Side-chain swaps in a minibinder against a Veillonella CoA-binding domain-containing protein

A valine in the last helix of the target sequence was the landmark of this site, with arginine, aspartate and tyrosine side chains of the starting binder gathered around it. The target was a CoA-binding domain-containing protein from Veillonella, possibly a single domain of it, and the binder was a 65-residue minibinder. Nothing was measured at the bench, so all structures and effects on binding described here are a model's predictions.

Target sequence: MTPKEALTKKVWAVLGATGRKEKFGYKIYACLRDHGYTVYPVNPNVNEIDGATCYASLHDLPEVPEVVDFVVPEAVGLQALDDCKALGISVVWLQPGADKPAVVAKGKELGLEVIQDCVLVQI

Starting binder: QDRLRLWRRYQEDFERYKAQGMTAEEAYNLVLANASELKGMDRTREGRRALRDLKYYVYMYFSPF

Backbone model:
């Protein structure tokens, strides 16, 4: 799946979203939200972003996202790939810095569609 | 994808500069100063977009979280 094909999907989650506006986890979340996507922020350390509920895990989301954007360290990403597989989430978008070789390899091994790109560039 | 081309071309350089303790700004400016293919790229709309895209990738790679 190409980045352009993934951007046709309407329901997203951003793993590693934050309320700190200088962080890329915020910028990615806000960019998707402001372009009309349905986007759920996911971060166990954050309760709310710009008045929207932030969810502690992918399991807590009110619907299954079509794409999960990863802006998290390697260890968190590796675990989240298992969650994506278990939840039937088939497309994972790994941001620069979240796309360590082990994360990319595991995503492919699980049979997921793995995208290595930046939403802020491709949108 | 043309928009990833510059990042992929210079990715090993940026990885090395980050490991040496450079900031994203220092590393980005160093690559722009030394890479002959990037010289004059800012003279066209397409070139300015490509450099902006490269800057986004570099700054995110250096401080993604």
């Amino acid at each position: 799946m190409t980045p352009k094909e993934a951007l046709t999907k309407k329901v997203w989650a951003v793993l590693g979203a934050t309320g700190r506006k200088e962080k890329f986890g915020y910028k990615i979340y806000a960019c998707l939200r402001d372009h009309g996507y349905t986007v759920y922020p996911v971060n166990p350390n954050v309760n709310e972003i710009d008045g929207a509920t932030c969810y502690a895990s992918l399991h807590d989301l009110p619907e299954v996202p079509e794409v999960v954007d990863f802006v998290v360290p390697e260890a968190v990403g590796l675990q989240a790939l298992d969650d994506c597989k278990a939840l039937g989430i088939s497309v994972v978008w790994l941001q620069p810095g979240a796309d360590k070789p082990a994360v990319v390899a595991k995503g492919k091994e699980l049979g997921l569609e793995v995208i290595q790109d930046c939403v802020l560039v491709q949108i | 994808q043309d928009r990833l081309r510059l990042w992929r071309r210079y990715q090993e350089d940026f990885e090395r500069y980050k490991a040496q303790g450079m900031t994203a700004e220092e590393a980005y400016n160093l690559v722009l100063a030394n890479a002959s293919e990037l010289k004059g790229m800012d003279r066209t709309r397409e070139g300015r977009r490509a450099l902006r895209d490269l800057k986004y990738y570099v700054y995110m790679y250096f401080s993604p979280f």

At the start, the binder's third helix laid D53, Y56 and Y57 against target V121, and set M60 among target F24, I28, V71, Q95 and P96. Near the binder's N-terminus, R3 also met V121, and L4 lay against target D117. At the other end, binder P64 and F65 rested on target loops. Each mutant was compared with the parent, meaning the best design up to that point.

P64D, in the binder's closing loop, scored far above the starting design and became the parent. Proline had rested on target G97, whereas aspartate kept no steady contact. Elsewhere, binder Y59 reached target F24 and M60 added target C118 and L120, while F65 left target P73. The benefit was probably indirect: removing the rigid proline may have let the third helix settle differently.

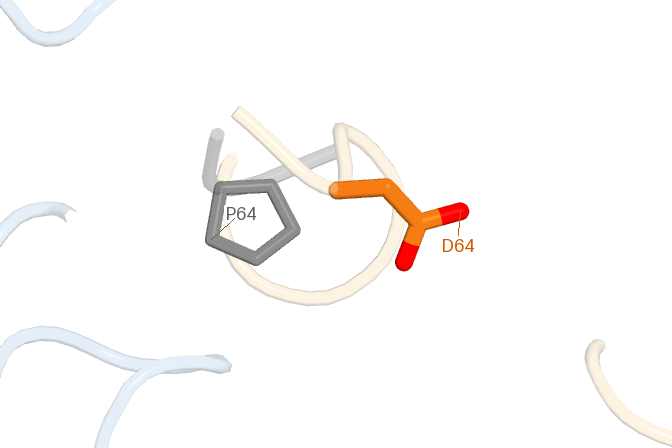
P64D, with the old binder laid onto the new pose, the old side chain gray and the new one orange; target residues, blue in close-ups, are too distant to be drawn here. Here and below, any dashes link polar atoms that lie close in one sampled model; the text follows the consensus of the predictions, so the two can differ.

L4S, in the first helix, greatly reduced predicted binding. Leucine had leaned on target D117, and with serine the model could not place the binder reliably. A small polar side chain may offer too little surface to hold this end of the helix against the target.

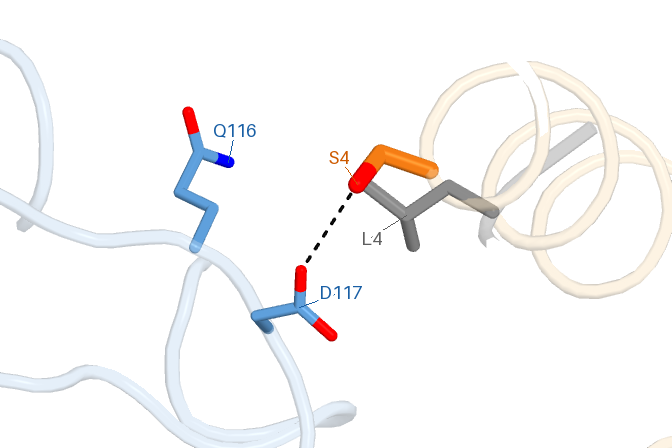
L4S beside target Q116 and D117.

Q11R, farther along the first helix, improved predicted binding and was kept. Glutamine had no lasting partner on the target, but arginine formed a salt bridge with D99 in a target loop. Its length and positive charge plausibly suited a carboxylate that the shorter, neutral amide had left unpaired.

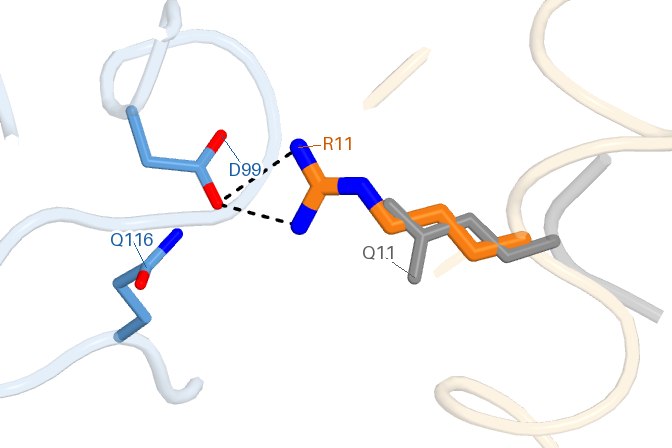
Q11R with target D99 and Q116.

R11F scored below the new parent. Phenylalanine gave up the bridge to target D99 and found no steady contact, and binder R3 came away from target V121. The backbone hydrogen bond to target K23 passed from binder F65 to D64. A new salt bridge between binder E15 and target K100 apparently did not make up for the losses.

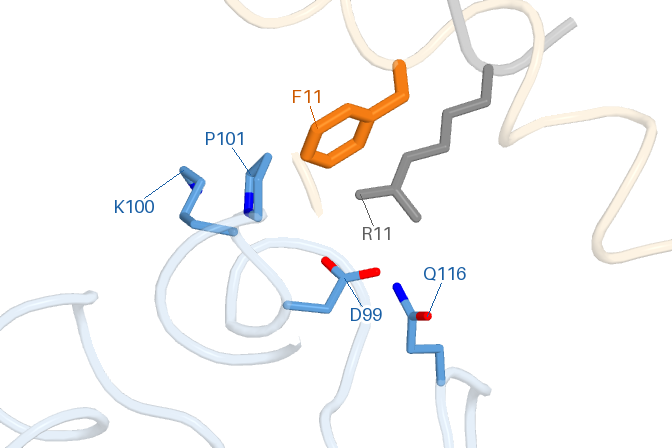
R11F with target D99, K100, P101 and Q116.

Y56N, in the third helix, was predicted to be harmful. Tyrosine had covered target L120 and V121, while asparagine only grazed V121, and neighboring binder Y57 stopped packing against target D117. The short amide probably left too much of this nonpolar patch uncovered.

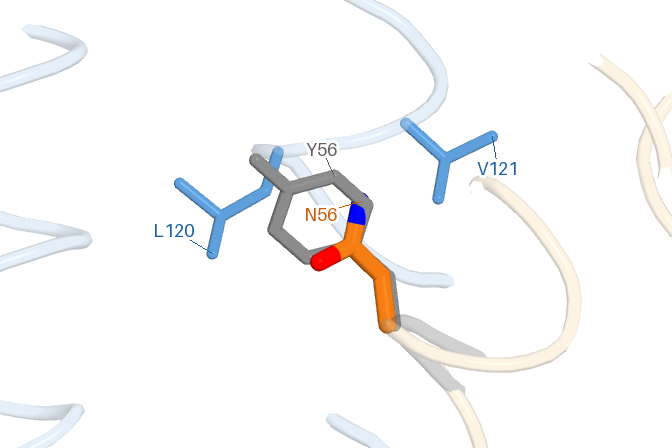
Y56N facing target L120 and V121.

L4V was favored by the calculation and carried forward. Valine lay against target D117 just as leucine had, so the contacts did not explain the gain. A compact branched side chain may simply have fitted the space more easily.

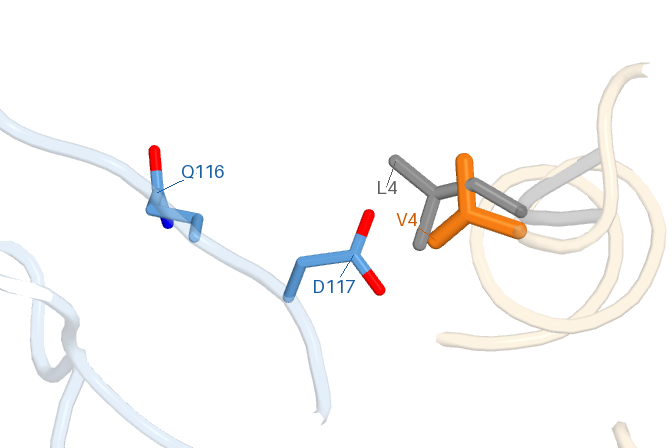
L4V next to target Q116 and D117.

V4S scored far below the parent. The valine's contact with target D117 gave way to a complex with no dependable pose. Serine had now fared poorly in place of both leucine and valine, which suggested that this position needed some nonpolar bulk even though it faced an acidic residue.

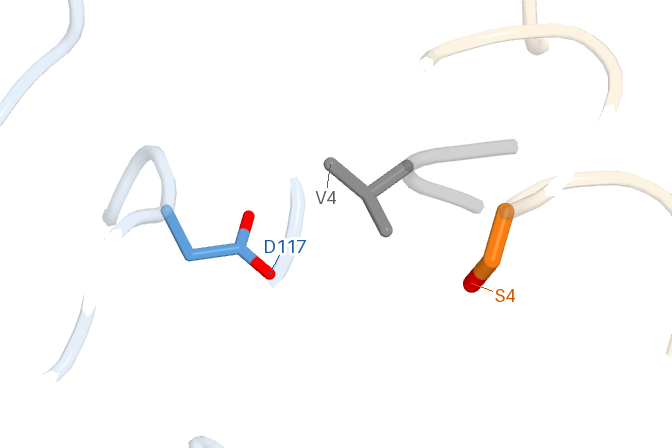
V4S near target D117, with the mutant laid onto the earlier design's pose.

Y59E, in the third helix, left predicted binding essentially unchanged, and the parent kept its tyrosine. By this stage Y59 only brushed target F24, as did the glutamate, so the position seemed peripheral. Binder Y57 gained a hydrogen bond to target Q122 without evident benefit.

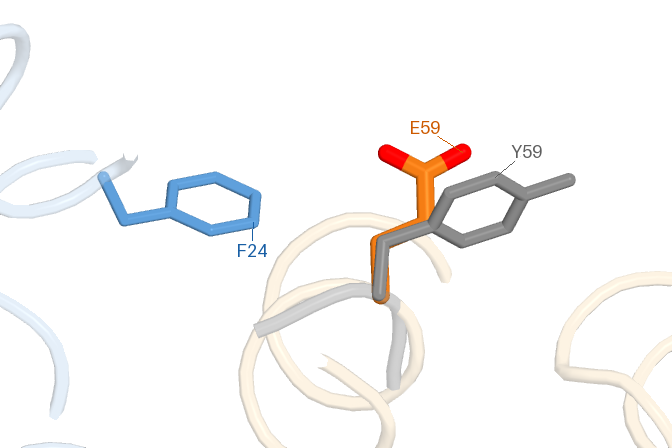
Y59E alongside target F24.

Y56I was predicted to be helpful and joined the parent. Isoleucine lay on target L120 and V121, the same partners tyrosine had. A branched aliphatic group may nest against leucine and valine more comfortably than a large ring, although the contacts alone did not distinguish the two.

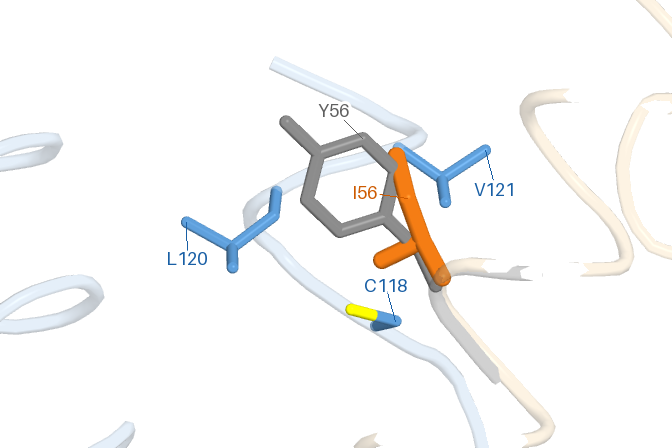
Y56I with target C118, L120 and V121.

D53A, one helical turn earlier, was strongly disfavored by the calculation. Aspartate had sat against target V121, and the alanine mutant could not be docked with confidence. No salt bridge or hydrogen bond to the target accounted for so large an effect. The aspartate may have supplied shape, or supported the binder's own structure.

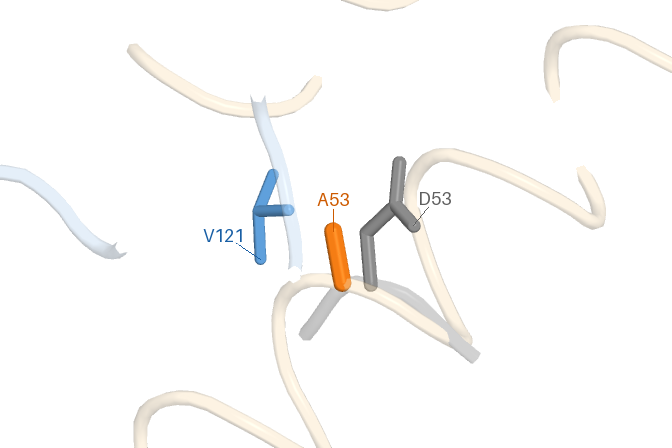
D53A opposite target V121.

I56E was predicted to be harmless but brought no gain, so isoleucine stayed. Glutamate preserved the packing against target L120 and V121, perhaps through its methylene groups while the carboxylate remained in water. Set beside the asparagine result, this suggested that reaching both target residues mattered more than being wholly nonpolar.

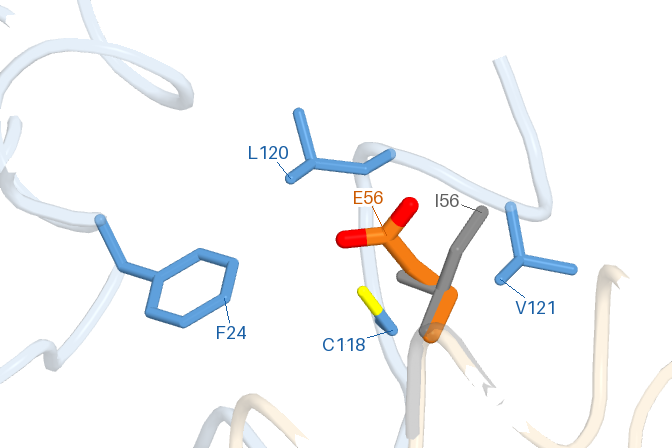
I56E with target F24, C118, L120 and V121.

M60F, in the third helix, sharply reduced predicted binding. Methionine had occupied a pocket lined by target F24, I28, Q95, P96, C118 and L120, and with phenylalanine no trustworthy pose emerged. Both side chains are hydrophobic, so shape was the likely problem: a slender, flexible thioether can bend into spaces that exclude a rigid ring.

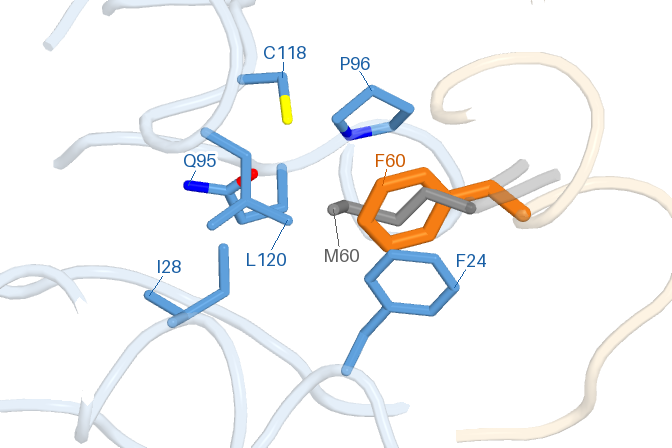
M60F among target F24, I28, Q95, P96, C118 and L120.

R3K, in the binder's opening loop, scored about level with the parent and was not adopted. Arginine had both touched target V121 and hydrogen-bonded to its backbone, while lysine kept only the packing. That hydrogen bond therefore seemed dispensable, at least with another long, basic side chain in place.

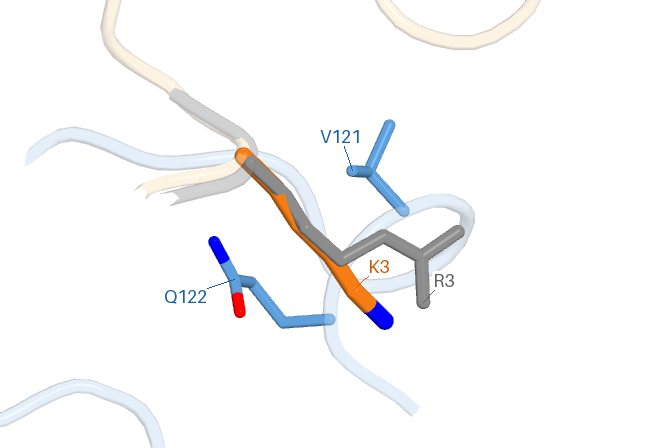
R3K near target V121 and Q122.

R11M was predicted to be very harmful. Methionine made only glancing contact with target D99, where arginine had formed a salt bridge. Binder R3 also lost target V121, and V4 lost target D117. Binder R8 gained a hydrogen bond to the backbone of target Q116, but binder K18 drew close to the like-charged target K100. As with phenylalanine, removing the bridge appeared to shift the first helix, and a long chain without the charge was no substitute.

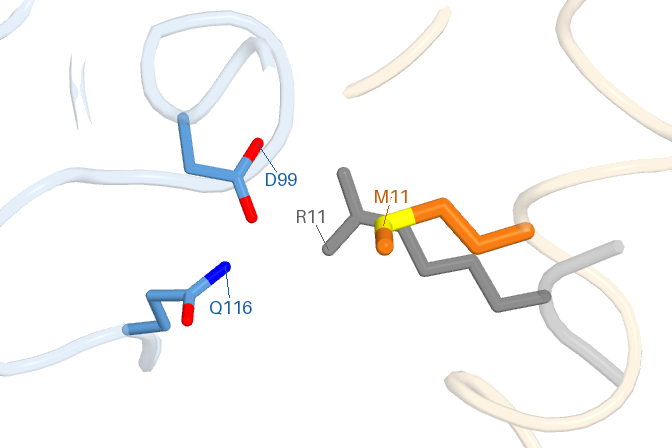
R11M with target D99 and Q116.

S63Y, in the closing loop, scored below the parent. Serine and tyrosine both rested against target F24, leaving the decline unexplained by contacts. The larger ring may have been awkward to accommodate at this edge of the interface.

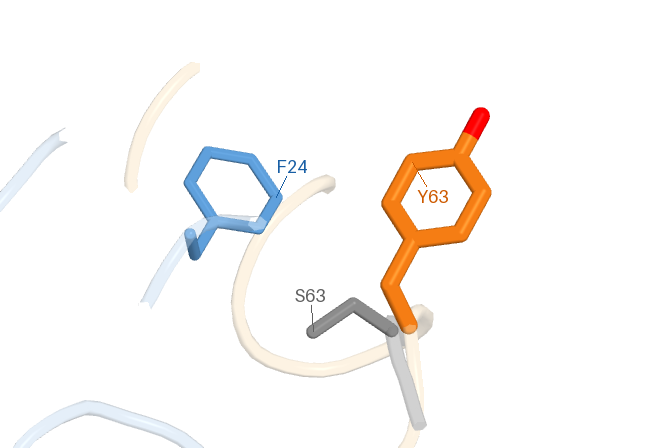
S63Y beside target F24.

Y61I, late in the third helix, reduced predicted binding. Tyrosine had spanned target P96 and G97, whereas isoleucine reached only P96. Binder W7 picked up target P96 and Q116, and R8 hydrogen-bonded to the Q116 backbone, but R3 and V4 lost their hold on target V121 and D117. A flat ring probably suited the proline-glycine loop, and its removal may have let the first helix slide.

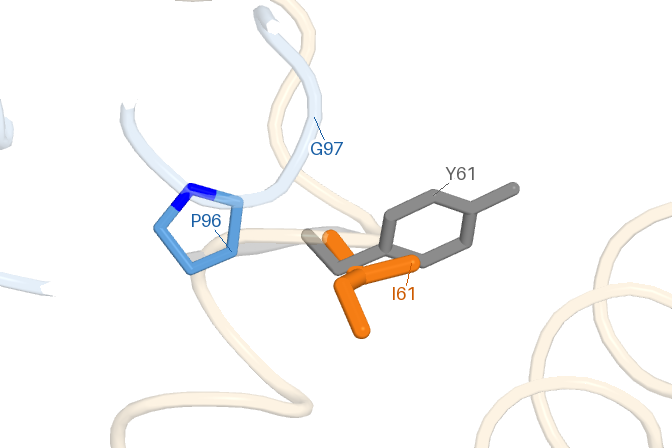
Y61I over target P96 and G97.

I56V left predicted binding about the same, and isoleucine was retained. Valine still met target L120 and V121, so the extra carbon of isoleucine seemed to add little.

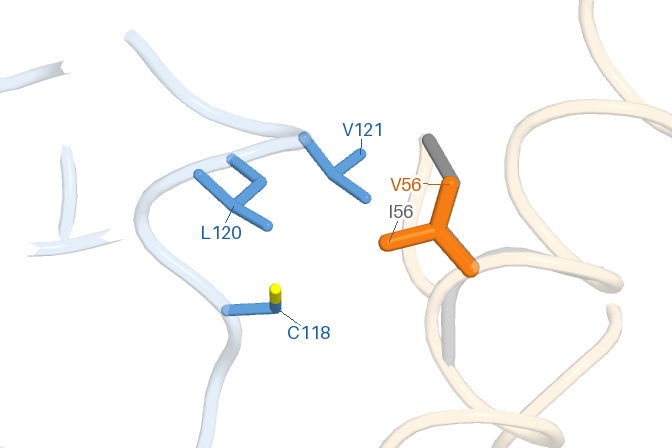
I56V with target C118, L120 and V121.

The best design overall was L4V/Q11R/Y56I/P64D. It scored far above the starting binder, and its interface was modelled with confidence.

Final binder: QDRVRLWRRYREDFERYKAQGMTAEEAYNLVLANASELKGMDRTREGRRALRDLKIYVYMYFSDF

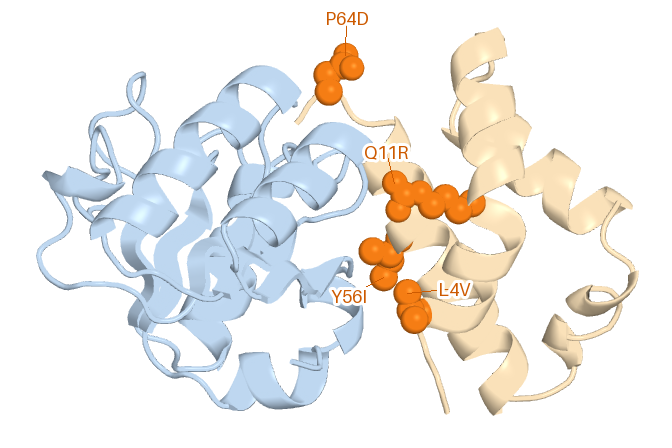
The whole final complex, with the target pale blue, the binder pale orange and the side chains that differ from the start shown as orange spheres.

The predictions favored a binder whose third helix covered the target's largely nonpolar surface from F24 and P96 across to L120 and V121. On that helix they preferred flexible methionine in the pocket at position 60, aspartate at 53 and tyrosine at 61. Position 56 did best with a moderately sized side chain that reached both target L120 and V121, with isoleucine, valine and glutamate about equal. Binder Y57, hydrogen-bonded to target D117, and F65, lying on the target loops around V72 and A98, were also prominent in the modelled interface, though neither was varied.

Around this core, the calculation favored a compact nonpolar valine at binder position 4 against target D117, arginine at 11 to pair with target D99, and aspartate over proline at 64. It tolerated lysine at 3 and glutamate at 59. The swaps most to be avoided on these predictions were serine at 4, methionine at 11, alanine at 53 and phenylalanine at 60, followed by phenylalanine at 11, asparagine at 56, isoleucine at 61 and tyrosine at 63.